The binder covers a patch of beta strands and neighbouring loops on a Burkholderia glyoxalase/bleomycin resistance protein/dioxygenase. The strands present a mix of hydrophobic and polar side chains, and beside them runs a glutamine-rich loop near the end of the chain.

Target sequence: MHQMIFVNLPVADLPRAKAFYVGLGYEVVPAYTTGQRACIRISDAIFAMLLERPFFQTFTGKTVVEPATHVQVLPCLSCDSRAEVDSVVAKARAAGGTVPRQPQVYPGMYSHDFADPDGHEWGLICVEQQAATQGPAS

The starting design is a 69-residue minibinder: SAAARQLRRDLASLRRLRAILREVKRQLAEAIEAGSSDEVVLDLRRRVLNVRQAIAIVQAKMRRDARQQ

In silico complex, binder last:
Amino acid sequence: MHQMIFVNLPVADLPRAKAFYVGLGYEVVPAYTTGQRACIRISDAIFAMLLERPFFQTFTGKTVVEPATHVQVLPCLSCDSRAEVDSVVAKARAAGGTVPRQPQVYPGMYSHDFADPDGHEWGLICVEQQAATQGPAS
Amino acid sequence: SAAARQLRRDLASLRRLRAILREVKRQLAEAIEAGSSDEVVLDLRRRVLNVRQAIAIVQAKMRRDARQQ
Repeated sequence: MHQMIFVNLPVADLPRAKAFYVGLGYEVVPAYTTGQRACIRISDAIFAMLLERPFFQTFTGKTVVEPATHVQVLPCLSCDSRAEVDSVVAKARAAGGTVPRQPQVYPGMYSHDFADPDGHEWGLICVEQQAATQGPAS
Repeated sequence: SAAARQLRRDLASLRRLRAILREVKRQLAEAIEAGSSDEVVLDLRRRVLNVRQAIAIVQAKMRRDARQQ
């Protein structure tokens, strides 16, 4: 049984990328952070490893993706509420990210997304439960 | 019990999300058939993806709750 995920992301400017994820309220993990990489703790089980592009390239013979123009993955984080989704998106804007689309609103579901300064996109989704007396759909 | 009430709420959420998924998939098929713009079709495809992920979130929560019972 796997316990954690570490998503390795190539970044053009490590200080800028670190500042962005700290601006979202996530923690830098000093023990796994050097001059060429930073470990961002998003939760107890979810980590982003930010690697400067030349350093990232040393681990693969493949072309490292330029996230401003190319995409390989669209990671998505669950949130406990609409307020949490809105708070993270607001922090992403304030920290130098972009918000390419409007939120998606459905009965019992709310989602939004943002991009970091390098162009890596993150989705955010919350599933809302109705009160026991409201019933399913009207 | 609290566990039984939570299970009922999660099952209701799944039914609601599956209904939303069916509707968004219908809208996507209709938009493709109508020759809608790439932007419209892309938006609908992202909506399908997001609703599927919401279903997976509820299912993962239910699996965790079942392990703790």

All structures and outcomes here are computed predictions, untested by experiment.

Binder helix 1 lies against target Y106 and M109 and reaches the loop at Q129, while helix 2 runs from target R101 and Q104 across to C76 and V127. Each round mutates the current lead, the best binder so far.

## Round 1: position 47

R47->T changes a helix 2 arginine that rests against target Q104 and hydrogen-bonds to Y106. The binder bearing it is predicted to underperform the starting design, which stays the lead. Threonine swaps the roles, bonding to Q104 and leaning on Y106. Both partners remain, so the long arginine probably just engages them with better geometry.

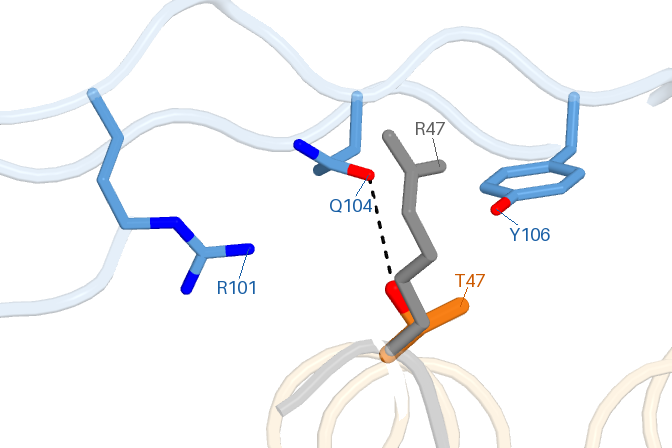
R47->T near target R101, Q104 and Y106, with the old side chain gray, the new one orange and target residues blue. Dashes in these pictures mark polar contacts in a single prediction; some don't hold up in repeat predictions, and the text doesn't count them.

## Round 2: position 9

R9->Y replaces a helix 1 arginine that only grazes target Q129. The computed verdict is neutral, and the lead is unchanged. Tyrosine merely brushes target Q129 and G135, apparently trading one marginal contact for another.

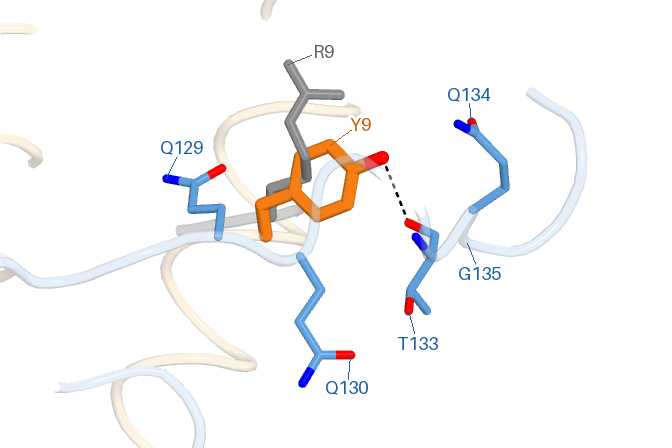
R9->Y beside target Q129, Q130 and G135.

## Round 3: position 53

Q53->R alters a helix 2 glutamine lying against target C76 and I125. This variant is a keeper, predicted to bind better, and becomes the current lead. Arginine stays on C76 and adds a hydrogen bond to the backbone of target L74, while binder N50 gains one to target S111. Arginine's reach likely lets it find a backbone carbonyl, and the new bonds seem to outweigh lost packing on target I125.

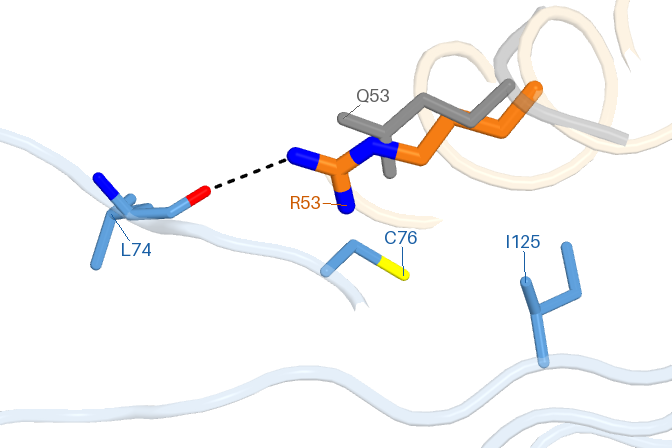
Q53->R with target L74, C76 and I125.

## Round 4: positions 9, 10, 13 and 46

R9->K, D10->E and S13->P on helix 1 come with R46->F on helix 2. Binder R9 and S13 skim target Q129, D10 hydrogen-bonds to it, and R46 sits against the like-charged target R101. For this variant, the predicted strength of binding shrinks.

Binder K9 and P13 now contact Q129, but positions 6 and 10 lose their hydrogen bonds to it. F46 lies on target R101 and D113. Proline tends to disrupt helices, which may outweigh any relief of charge repulsion, though no mutation is isolated.

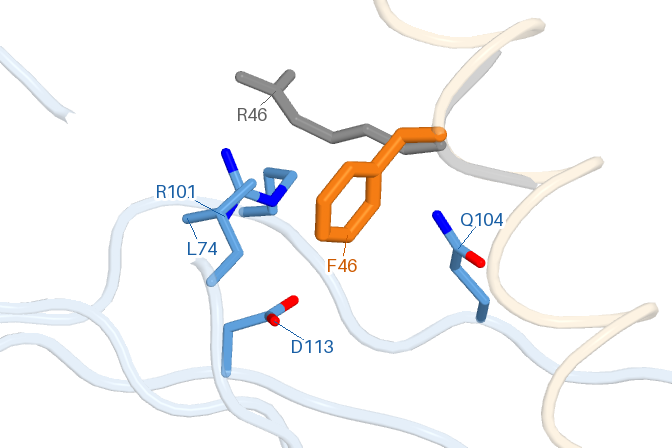
R46->F with target L74, R101, Q104 and D113.

## Round 5: positions 9, 34, 51 and 61

R9->Y returns alongside A34->S, V51->I and K61->R. Binder R9 brushes target Q129 and Q130, V51 on helix 2 touches target M109, and A34 and K61 have no lasting partner. This binder is a stronger predicted hit than the current lead, and all four mutations carry forward.

I51, one carbon larger, spans target Y106 and M109. Binder Y9 settles on target Q130 and R61 on Q129, while binder Q6 and D10 lose their bonds to Q129. Fuller hydrophobic packing and a hold on the loop from both helices plausibly help, but the credit cannot be divided.

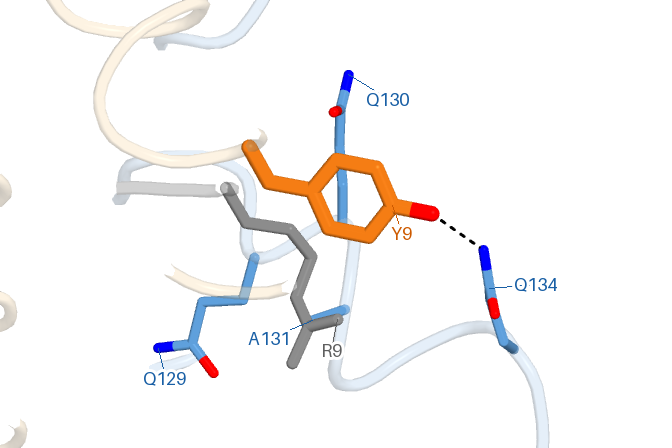
R9->Y with target Q129, Q130, A131 and Q134.

## Round 6: position 53

R53->Q removes the arginine that touches target C76 and bonds to the L74 backbone. The binder bearing it underperforms the current lead in the prediction. Glutamine returns to target C76 and I125, and both the L74 bond and the bond from binder N50 to target S111 vanish. This mirrors round 3, supporting the idea that these bonds matter.

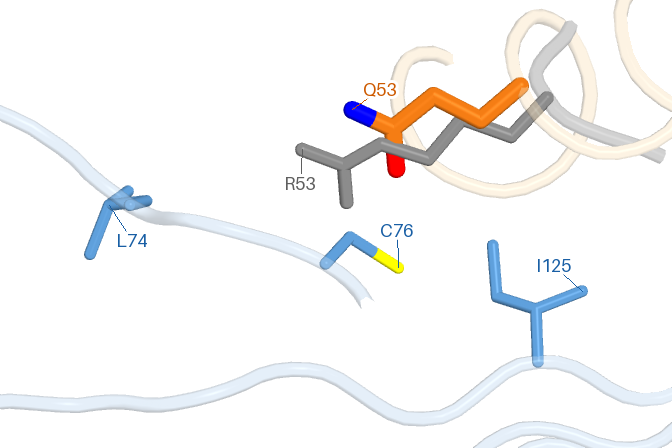
R53->Q with target L74, C76 and I125.

## Round 7: positions 24 and 46

V24->G and R46->Q change a helix 1 valine resting on target Y106 and the arginine beside target R101. The computed verdict is a large loss. The binder cannot be placed reliably, so there are no contacts to interpret. Glycine removes a hydrophobic side chain and loosens helices, making it a suspect, although R46->Q may contribute.

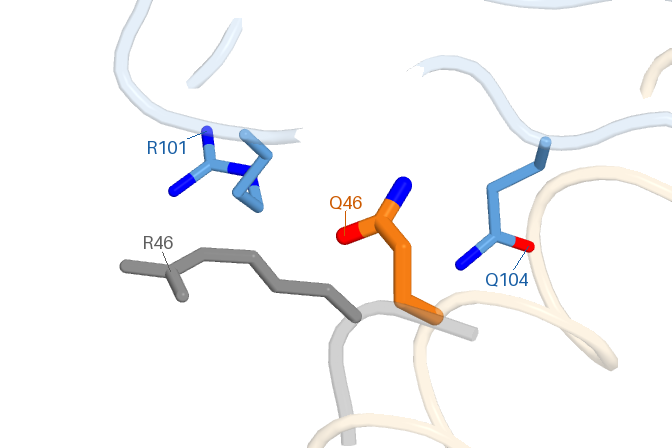
R46->Q near target R101 and Q104.

## Round 8: positions 47, 53, 57 and 61

R47->Y, R53->Q, I57->V and R61->V all fall on helix 2. On the target, the old residues contact Q104 and Y106, L74 and C76, I125 and V127, and Q129, respectively. The variant is one to drop, predicted to bind far worse. No trustworthy bound arrangement emerges. R53->Q is unfavorable alone, and changing three more contact residues probably compounds the cost.

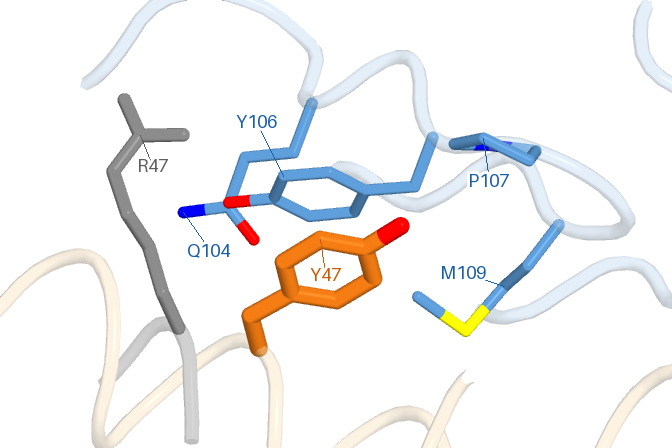
R47->Y near target Q104, Y106, P107 and M109.

## Round 9: positions 6, 46, 47 and 61

Q6->Y, R46->W, R47->S and R61->I replace residues that meet target A131, R101, the Q104 and Y106 pair, and Q129, in that order. The modelled strength of binding shrinks sharply.

Binder W46 covers target L74 and R101, and S47 hydrogen-bonds to Q104 and Y106. However, binder Y6 has no stable partner, I61 hardly reaches target V127, and binder L17 leaves target M109. The local gains apparently cannot make up for losses along the interface.

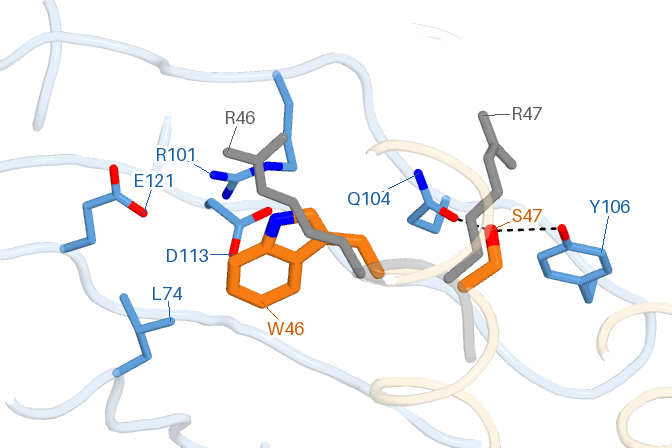
R46->W and R47->S with target L74, R101, Q104 and Y106.

## Round 10: position 51

I51->D substitutes aspartate for the isoleucine against target Y106 and M109. This binder is a much weaker predicted hit than the current lead. Aspartate holds neither partner, binder L17 also leaves M109, and binder Y9 and R61 lose packing on the target loop. A short, charged side chain is costly to remove from water, which likely explains its poor fit in this hydrophobic patch.

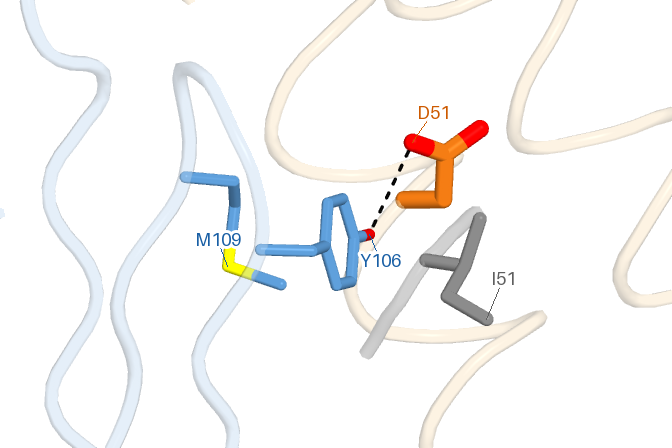
I51->D with target Y106 and M109.

## Round 11: positions 47 and 61

R47->Y and R61->N replace one arginine bridging target Q104 and Y106 and another lying on target Q129. The binder bearing them is predicted to underperform the current lead by a wide margin.

Y47 touches only Y106, N61 disengages, and the binder shifts: its L17 moves from target M109 to G108, and its I20 from Y106 to P107. The two arginines may together keep the helices aligned on the target.

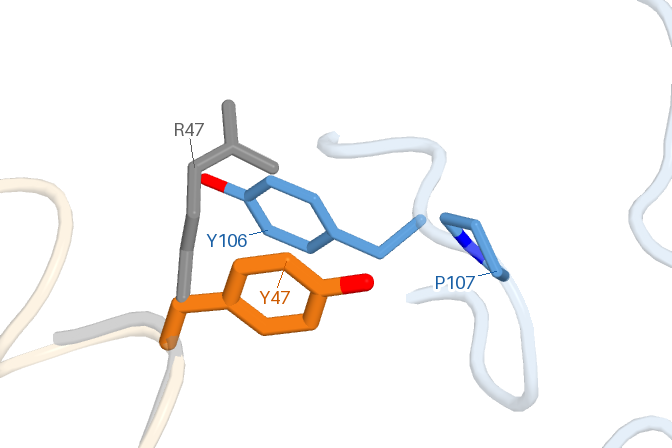
R47->Y near target Y106 and P107, with the old binder laid onto the new pose.

## Round 12: positions 47 and 53

R47->L and R53->F put hydrophobic residues where arginines hydrogen-bond to target Y106 and the L74 backbone. The predicted verdict is a heavy loss. L47 still lies against target Q104 and Y106, and F53 against C76, but neither side chain can form those bonds. Binder L17 also loses target M109, and I51 loses Y106. Packing alone seems insufficient at this pair of positions.

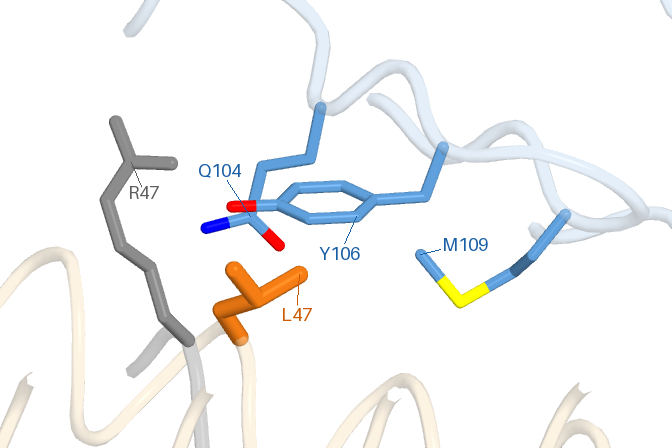
R47->L with target Q104, Y106 and M109.

## Round 13: positions 10 and 27

D10->N and Q27->E change helix 1 residues with no persistent target contact in the current lead. The variant is a keeper, expected to bind better, and both mutations carry forward.

N10 only grazes target Q129, and E27 stays out of contact. Elsewhere, binder Y9 gains packing on target E128, and R61 settles on target V127 and bonds to its backbone. The mutated residues' own contacts do not explain the gain, so the effect may be indirect.

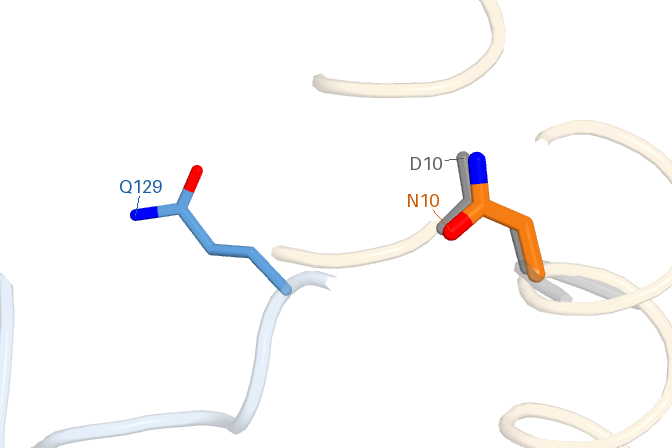
D10->N beside target Q129.

## Round 14: position 24

V24->F enlarges the valine resting on target Y106. For this variant, the computed strength of binding falls. Phenylalanine still touches Y106 and binder R47 gains packing there, but binder I20 loses Y106 and L17 loses target M109. The ring probably props helix 1 away from the surface.

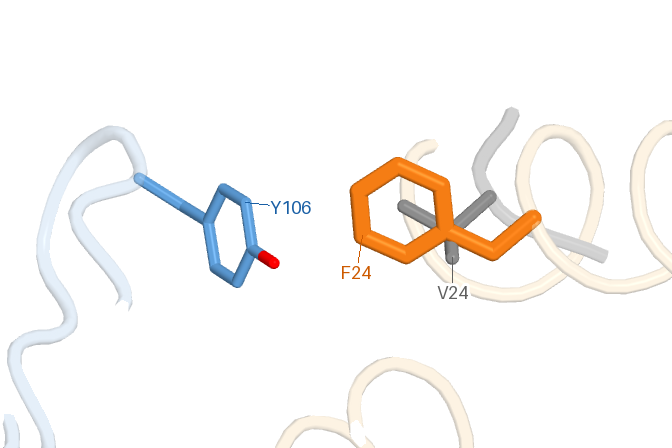
V24->F beside target Y106.

## Round 15: positions 20, 24, 51 and 58

I20->F, V24->L, I51->W and V58->M enlarge four hydrophobic residues. The first three touch target Y106, I51 also meets M109, and V58 skims target V127. This binder is a far weaker predicted hit than the current lead.

F20 and W51 keep their partners, while L24 and M58 make only glancing contact. Binder L17 leaves M109, and Y9 loses packing on target E128 and Q129. As in round 14, extra bulk seems to unseat helix 1.

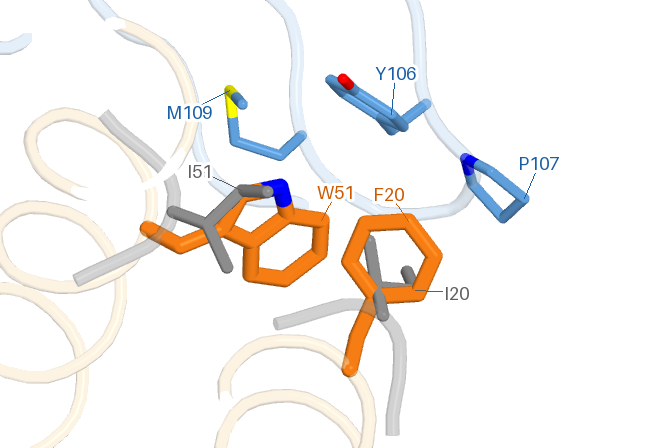
I51->W and I20->F with target Y106, P107 and M109.

## Round 16: positions 2, 4, 9 and 61

A2->P and A4->E, both away from the interface, accompany Y9->R and R61->Q. Binder Y9 lies along target E128 to A131 and hydrogen-bonds to E128, while R61 bonds to the backbone of target V127 and E128. The binder bearing these mutations is predicted to underperform the current lead.

Binder R9, Q6 and N10 all hydrogen-bond to target Q129, but Q61 disengages and L17 leaves target M109. Bonds focused on one flexible glutamine may be a poor substitute for a broad hold on the loop, though the alanine replacements could also matter.

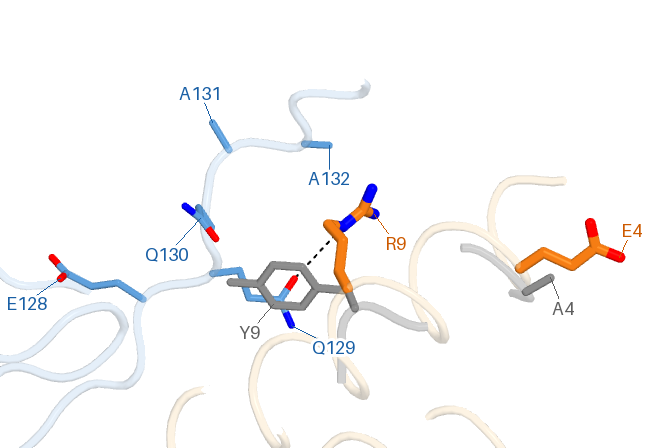
Y9->R and A4->E with target E128, Q129, Q130 and A131.

## What the predictions favor

The best design overall is the lead from round 13, predicted to bind far better than the start, with a confidently modelled interface. It carries R9->Y, D10->N, Q27->E, A34->S, V51->I, Q53->R and K61->R.

Final sequence: SAAARQLRYNLASLRRLRAILREVKRELAEAIESGSSDEVVLDLRRRVLNIRRAIAIVQARMRRDARQQ

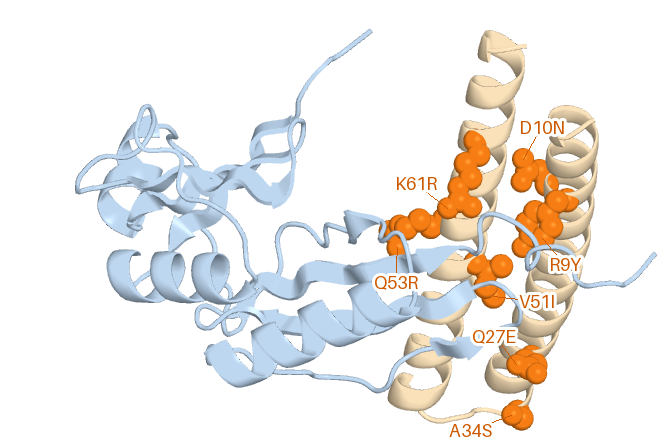
The final complex, with the target pale blue, the binder pale orange and side chains that differ from the start as orange spheres.

Over target Y106 and M109, the predictions favor modestly sized aliphatic side chains: binder L17, I20, V24, I51 and A54. Around this patch they favor hydrogen-bonding ones, with binder R47 and N50 addressing target Q104, Y106 and S111. Arginine beats glutamine at binder position 53 in both directions of the swap, although its bond to target L74 is not a steady feature of the final model. Binder I57, Y9 and R61 hold the target from V127 into the loop, but Y9 and R61 are favored only as part of combinations, as are N10, E27 and S34.

The predictions argue against aspartate at binder position 51, extra bulk at 24, and a short side chain at 47. With less certainty, they also discourage glycine or proline within helix 1 and hydrophobic replacements for the hydrogen-bonding arginines. No variant that removes the like-charge pairing of binder R46 and target R101 comes out ahead, though that change is never tested alone. The favored binder has a snug hydrophobic center flanked by long polar side chains that reach their partners.